Antibody replacements at the surface of a TetR family regulator

A tyrosine on one of the target's helices stood out at this site, with the starting antibody's second heavy-chain loop gathered around it. The target was a TetR family transcriptional regulator from Actinomycetes, possibly a single domain of it, and the binder was an antibody Fv. All structures and effects described here were computed, and none was measured in an experiment.

Target sequence: MTPGRRGLQPRKQPRQARAELTKQRILTAAAHVFAEYGYAAGTTNRIAERARISIGSLYQYYPNKDAILAELLIRHLAREGA

Starting antibody: VH: QVQLVQSGAEVKKPGSSVKVSCKASGGTFSTYALSWVRQAPGQGLEWMGWIYPKYGATNYAQKFQGRVIITADESSNTAYMELNSLKSEDTAVYYCAKHADDDDDPDPDHSDHSFDIWGQGTMVTVSS VL: DIVLTQTPLSLPVSLGDQASISCRSSQSLLDDDGNNHLHWYLQKPGQSPKLLIYKASNRASGVPDRFSGSGSGTDFTLKISRVEAEDLGVYFCSQVSYSGEATFGAGTKLELK

Predicted structure:
């Protein structure tokens, strides 16, 4: 079965796991936006559009793109150190 | 429940500026975006821009880029829209509108794509 | 930019009639999760717009069940099964992008014959 992205994941997950999934969508989109446009032109508007997550929801997790970049870096370092 | 109360009607001359306020009560001002939407007499609705008050992030419609400044004061729960270099075609009712909140639904499909609460509107008349 | 085209622009009715309003989008409003990001508002005379339908088919809180929304992708319909006097006014379709940019249809005025 290959419905949309949501059909490939459990539809009802714990609240913490669902928040983590949302953060991962934002981070993945941000990495692509920064690579495509550069950091200066990689706006939170472009990240929200690419992630297909509303800008209001994005700001519930991150105050600006610097915070998004910092989280990308933290997760990269955690994977390298593990 | 969030309520949005706007400042009173204004009469302005061409070339001047207007600053309309939108005071939010009920709920937390820092948890949602606010848009400004205008309506000329007998006309449809035209989106001008939004602000996310907690961080002061803004986005403006291209038509208004350079003439509109949207700001917010989190301490007074008030957003402002300033429109500069006024022309007669700027005569309109100006609304502030709240983007719908993320509900507590466990799905990541959040619904802040609609305007669920609107201010009462502020008439701005631009005439010589 | 997304253009929303409403038809008709004026819809004369008698009370008790069924009414149907169309909104056509220049681009698909269907997302990857199967949601259509098309919303309907009613603006009664002298009032602010009020949300009626969100995501094409979901009634907002307090909206009577005589209002229904349908459609997908680019073509959407708002139906009123039996028009009441309080339903008179201008109906707008709207979309808000992920970056928070909004567009509106030109409106459909529902008025008595």
């Amino acid at each position: 079965m290959t419905p949309g992205r949501r059909g490939l994941q459990p539809r009802k997950q714990p609240r913490q796991a669902r928040a983590e999934l949302t953060k991962q969508r934002i981070l993945t989109a941000a990495a692509h936006v920064f690579a495509e446009y550069g950091y200066a032109a990689g706006t939170t508007n472009r990240i929200a559009e690419r992630a297909r997550i509303s800008i209001g929801s994005l700001y519930q997790y991150y105050p600006n793109k610097d915070a998004i970049l910092a989280e990308l870096l933290i997760r990269h370092l955690a994977r390298e150190g593990a | 429940q969030v309520q949005l109360v706007q400042s009173g009607a204004e009469v302005k001359k061409p070339g001047s500026s207007v600053k309309v306020s939108c005071k939010a009560s009920g709920g937390t001002f820092s948890t949602y975006a606010l848009s400004w939407v205008r309506q000329a007499p007998g006309q449809g609705l035209e989106w001008m821009g939004w602000i996310y008050p907690k961080y002061g992030a803004t986005n403006y419609a291209q038509k208004f880029q350079g003439r509109v400044i949207i700001t917010a004061d989190e301490s007074s729960n008030t957003a402002y829209m300033e429109l500069n270099s006024l022309k007669s075609e700027d005569t309109a009712v100006y609304y502030c509108a709240k983007h719908a909140d993320d509900d507590d639904d466990p799905d990541p499909d959040h619904s802040d794509h609609s305007f669920d609460i609107w201010g009462q509107g502020t008439m701005v008349t631009v005439s010589s | 930019d997304i253009v929303l085209t409403q038809t008709p622009l004026s819809l004369p009715v008698s009370l008790g009639d069924q009414a149907s309003i169309s909104c056509r989008s220049s681009q698909s409003l269907l997302d990857d999760d199967g949601n259509n990001h098309l919303h309907w508002y009613l603006q009664k005379p002298g009032q602010s717009p009020k949300l009626l339908i969100y995501k094409a088919s979901n009634r907002a809180s307090g909206v009577p069940d005589r209002f229904s929304g349908s459609g997908s992708g680019t073509d959407f319909t708002l139906k009123i099964s039996r028009v009441e006097a309080e339903d008179l006014g201008v109906y707008f379709c709207s979309q808000v992008s992920y970056s928070g940019e909004a567009t509106f249809g030109a409106g459909t005025k529902l008025e008595l014959k």

Residues prefixed H: or L: belong to the antibody's heavy or light chain, and those without a prefix belong to the target. Numbering is sequential along each chain and follows no antibody scheme. Each design was built on and compared with the best so far, called the reference, which at first was the starting antibody.

Design 1 made the replacement L:S99N in CDR-L3, where the serine lay against N45 and E49 and formed both side-chain and backbone hydrogen bonds with E49. Predicted binding was much weaker. The antibody could no longer be placed reliably, perhaps because the longer amide could not reproduce the serine's close bonding geometry.

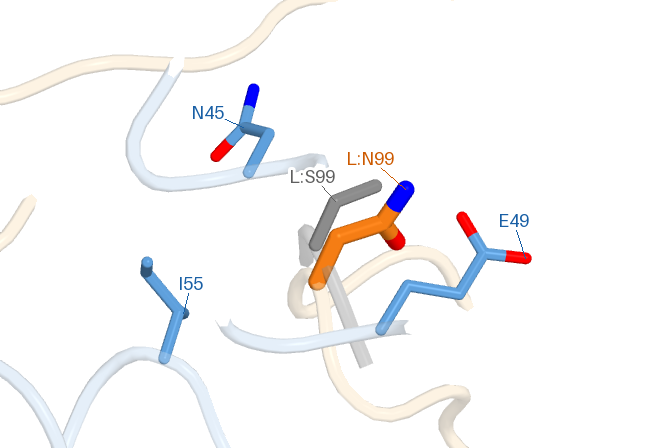
L:S99N is shown with the old side chain in gray, the new one in orange, and target residues N45, E49 and I55 in blue. Here and below, any dashes link polar atoms that lie close in one sampled model; the text counts only contacts that most of the models share.

Design 2 exchanged the same serine beside N45 and E49 for an aromatic residue, L:S99Y. The predicted effect was strongly negative. No dependable complex emerged. Tyrosine keeps a hydroxyl but holds it much farther out, and its ring probably lacked room.

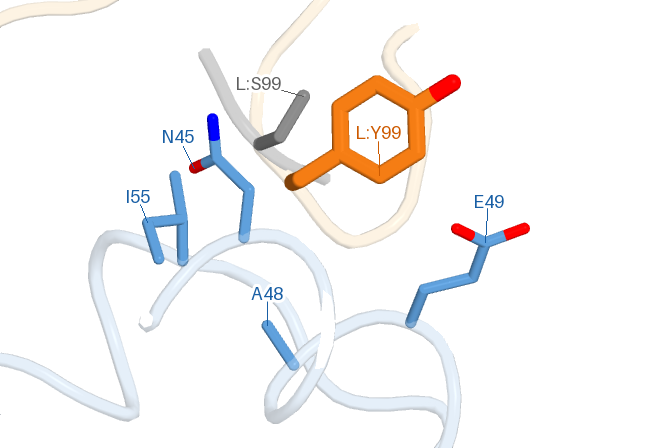
L:S99Y is shown with target residues N45, A48, E49 and I55.

Design 3 carried H:Y55S in CDR-H2, at a tyrosine that rested on Y59 and P63. This was predicted to diminish binding greatly. The binding mode became uncertain, suggesting that a small polar residue could not substitute for a broad ring against the target's tyrosine and proline.

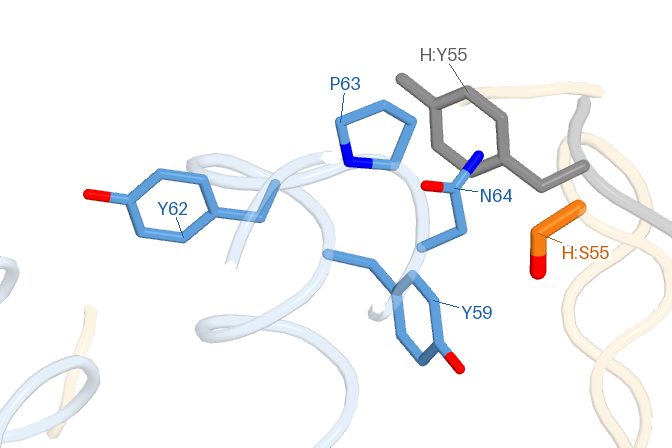
H:Y55S appears with target residues Y59, Y62, P63 and N64.

Design 4 combined H:Y55R, L:S97L and L:S99I, altering the ring on Y59 and P63 and both serines bonded to E49. Predicted binding was far weaker, and the model gave no trustworthy arrangement. Leucine and isoleucine side chains cannot hydrogen-bond to a carboxylate, which may have contributed, but no single replacement could be blamed.

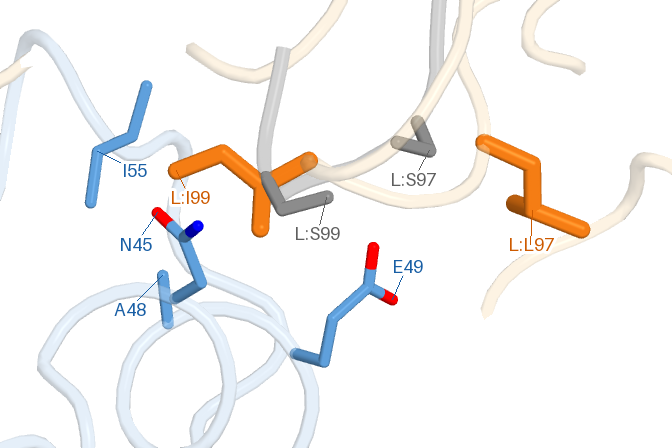
L:S99I and L:S97L are laid onto the reference's pose, with target residues N45, A48, E49 and I55.

Design 5, H:Y55G, removed the side chain that lay on Y59 and P63. The predicted effect was large and negative. As with serine there, no reliable placement was found, probably because the ring's packing was gone. Glycine may also have loosened the loop.

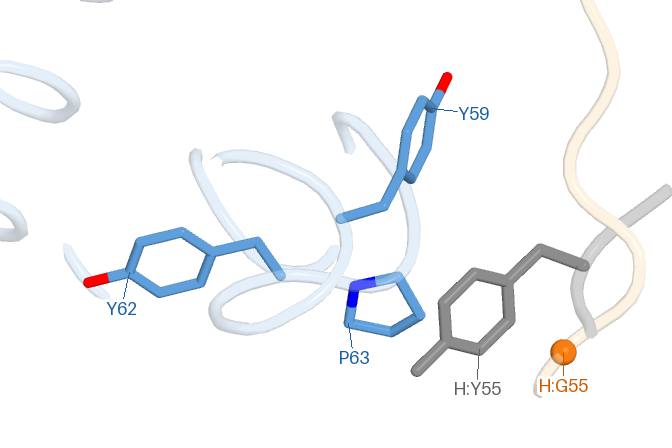
H:Y55G appears with target residues Y59, Y62 and P63.

Design 6 joined H:A57Y in CDR-H2, L:D31P in CDR-L1 and L:Y98F in CDR-L3. The alanine had touched Y59, and the aspartate had grazed R52. L:Y98 had lain against E49, R52 and I53, with a backbone-to-backbone hydrogen bond to I55. Together, the replacements were predicted to diminish binding. In a shifted pose, H:Y57 met Y59 and bonded to the backbone of P63, and H:Y52 reached G56. The proline and phenylalanine kept their predecessors' contacts, so the contacts did not explain the loss.

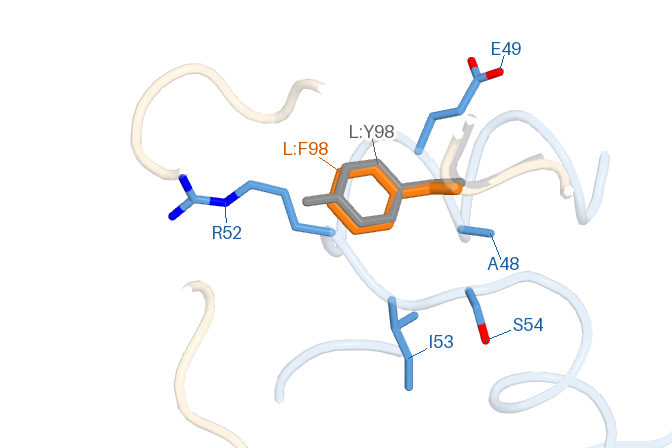
L:Y98F is shown with target residues A48, E49, R52, I53 and S54.

Design 7 brought H:S111Y in CDR-H3 together with L:D33Y and L:N35D in CDR-L1. None of the old residues had touched the target consistently. Predicted binding was stronger, and this design replaced the starting antibody as the reference. The pose shifted, with H:Y111 lying on G56, S57 and Q60, L:Y33 packing and hydrogen-bonding with Q9, and L:D35 just reaching R5. Elsewhere, L:D32 gained a salt bridge to R25, and H:Y55 bonded to the backbone of Y59. The larger side chains plausibly widened the interface, though this design could not apportion the credit.

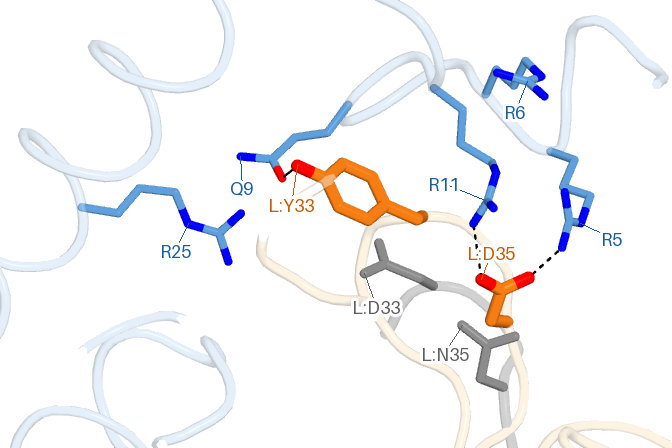
L:D33Y and L:N35D appear with target residues R5, R6, Q9, R11 and R25.

Design 8 made L:Y98F alone. In the new reference, this tyrosine lay against E49, R52, I53 and S54 and had backbone hydrogen bonds with E49 and I55. The replacement was predicted to diminish binding sharply, leaving no credible pose. The lost hydroxyl apparently mattered, although the contacts did not show why, and phenylalanine had held its place in the different setting of design 6.

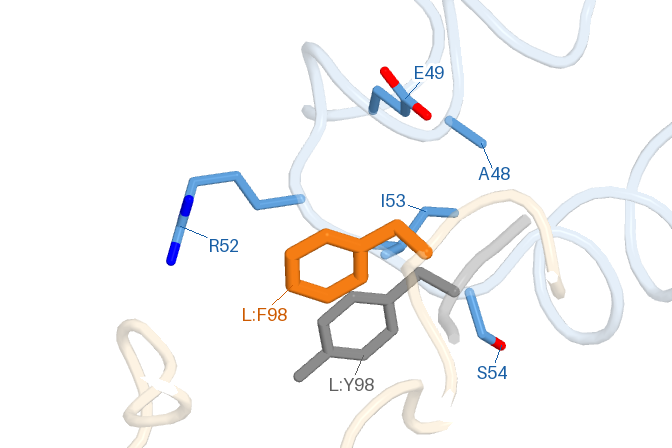
L:Y98F is drawn beside target residues A48, E49, R52, I53 and S54.

Design 9, L:Y33D, restored the original aspartate where tyrosine had packed and bonded with Q9. The predicted effect was negative. The aspartate found no lasting partner, and H:Y111 lost Q60, although H:H110 gained a backbone hydrogen bond with S57. This reversal indicated that L:Y33 had contributed to the gain in design 7.

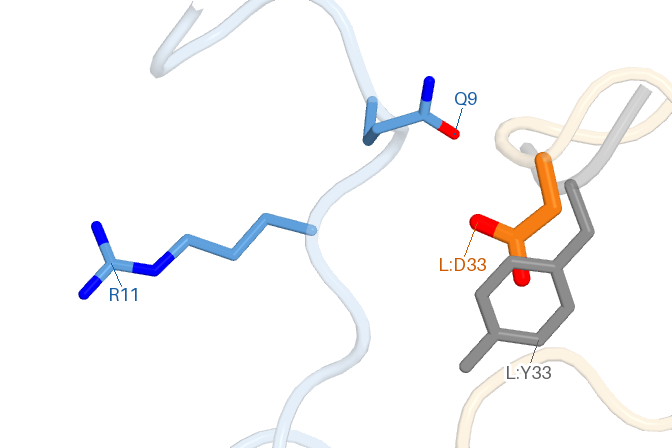
L:Y33D is shown with target residues Q9 and R11.

Design 10 changed the same partner of Q9 to serine, L:Y33S. Predicted binding was weaker, with the serine making no stable contact. Since a neutral residue also fell short, the aspartate's charge was unlikely to be the whole problem, and the tyrosine's reach probably mattered.

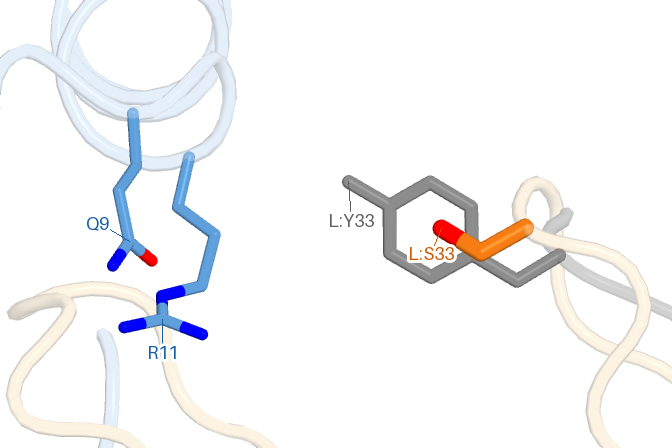
L:Y33S is shown with target residues Q9 and R11.

Design 11, L:D32K, reversed the charge of the CDR-L1 aspartate that formed salt bridges with R25 and R52. The predicted effect was strongly negative. The complex could not be modelled with confidence, most likely because lysine gave up those bridges and brought a positive charge to the arginines.

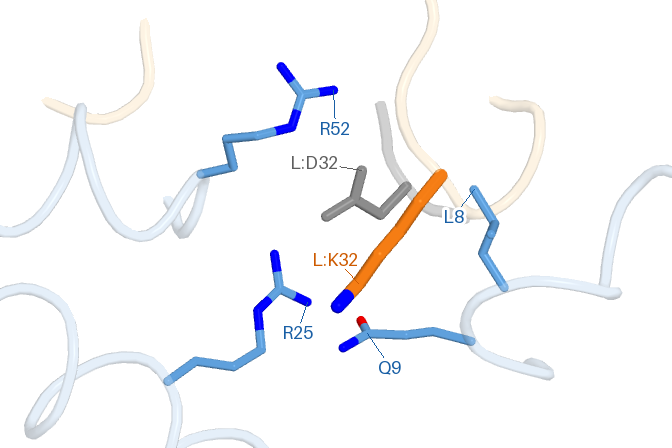
L:D32K is laid onto the reference's pose, with target residues L8, Q9, R25 and R52.

Design 12, L:D32E, lengthened the acid between R25 and R52 by one methylene. Predicted binding was much weaker. Glutamate paired only with R25, while H:Y55 lost its bond to the Y59 backbone and H:Y111 lost Q60. Charge alone seemed insufficient, and aspartate's length probably let it engage both arginines.

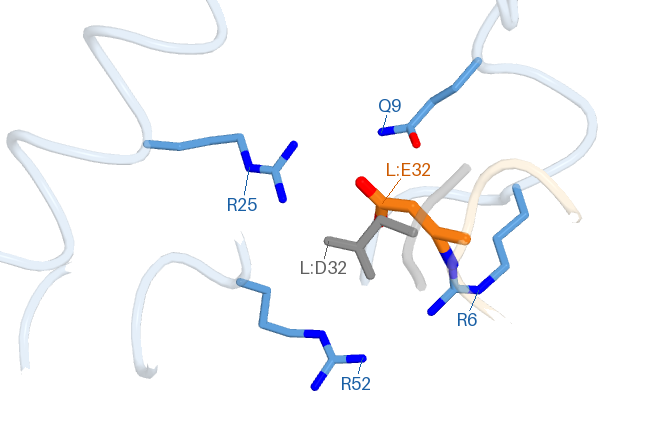
L:D32E appears with target residues R6, Q9, R25 and R52.

Design 13 introduced H:A33I in CDR-H1, where alanine had made no persistent contact. This was predicted to boost binding, and the design became the reference. Isoleucine only brushed I55 and G56, while the H:Y55 bond to the Y59 backbone and the H:Y111 contact with Q60 disappeared. The added hydrophobic bulk may have filled a gap or supported nearby loops, but the contacts offered little explanation.

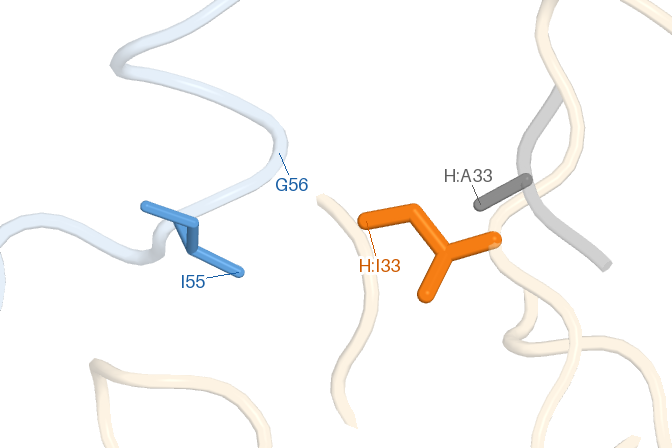
H:A33I is shown with target residues I55 and G56.

Design 14 made H:H113L in CDR-H3, at a histidine that lightly touched S54. Predicted binding was essentially unchanged, so the reference stood. Leucine sat more fully against S54, suggesting that extra packing on this small polar residue was worth little.

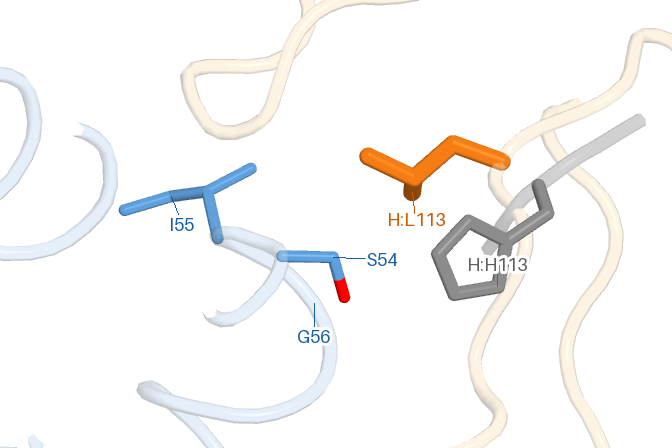
H:H113L appears with target residues S54, I55 and G56.

Design 15 combined H:D102S, H:D107E and H:Y111L in CDR-H3. H:D102 had lacked a regular partner, H:D107 had formed a salt bridge with R18, and H:Y111 had covered G56 and S57 with a backbone hydrogen bond to S54. The predicted effect was about neutral, and the replacements were not kept. Glutamate touched R18 without the bridge, and leucine still covered G56 and S57 without the S54 bond. H:D109 stopped packing against T22, while hydrogen bonds appeared between H:Y55 and Y59, H:T58 and N45, and L:Y98 and R52. Gains and losses may have cancelled.

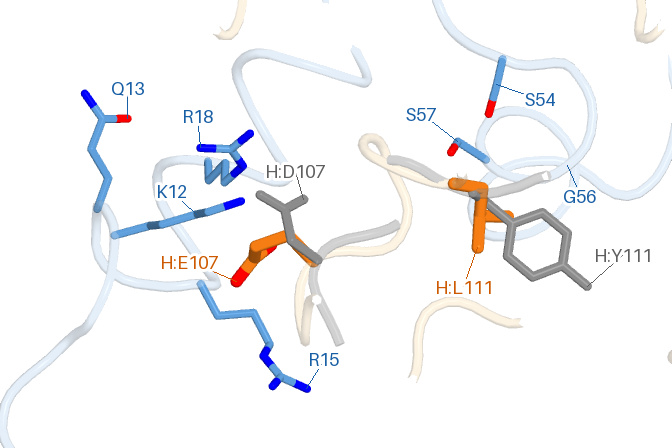
H:Y111L and H:D107E are shown with target residues including K12, R18, S54, G56 and S57.

Design 13 was the best overall. It carried H:A33I, H:S111Y, L:D33Y and L:N35D, and its predicted binding was far stronger than the starting antibody's, with a confidently modelled interface.

Final antibody: VH: QVQLVQSGAEVKKPGSSVKVSCKASGGTFSTYILSWVRQAPGQGLEWMGWIYPKYGATNYAQKFQGRVIITADESSNTAYMELNSLKSEDTAVYYCAKHADDDDDPDPDHYDHSFDIWGQGTMVTVSS VL: DIVLTQTPLSLPVSLGDQASISCRSSQSLLDDYGDNHLHWYLQKPGQSPKLLIYKASNRASGVPDRFSGSGSGTDFTLKISRVEAEDLGVYFCSQVSYSGEATFGAGTKLELK

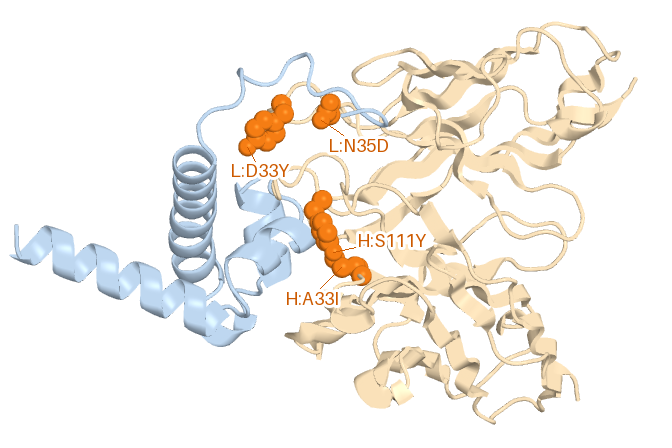
The whole final complex shows the target in pale blue, the antibody in pale orange, and the side chains that differ from the start as orange spheres.

The predictions favored a binder anchored in three places. Around Y59 and P63, they favored an aromatic ring at H:Y55, with H:W50 and H:Y52 also lying on Y59. Around E49, they favored small hydroxyl side chains at L:S99 and probably L:S97, which was never changed alone, with tyrosine at L:Y98. Between R25 and R52, they favored aspartate specifically at L:D32, next to an L:Y33 long enough to reach Q9. Isoleucine at H:I33 added a further predicted gain. CDR-H3 presented acids to K12 and R18 and tolerated the leucines tried near S54 to S57. The changes to avoid, by these predictions, were shrinking H:Y55 or L:Y33, enlarging L:S99, removing the hydroxyl of L:Y98, and lengthening L:D32 or reversing its charge.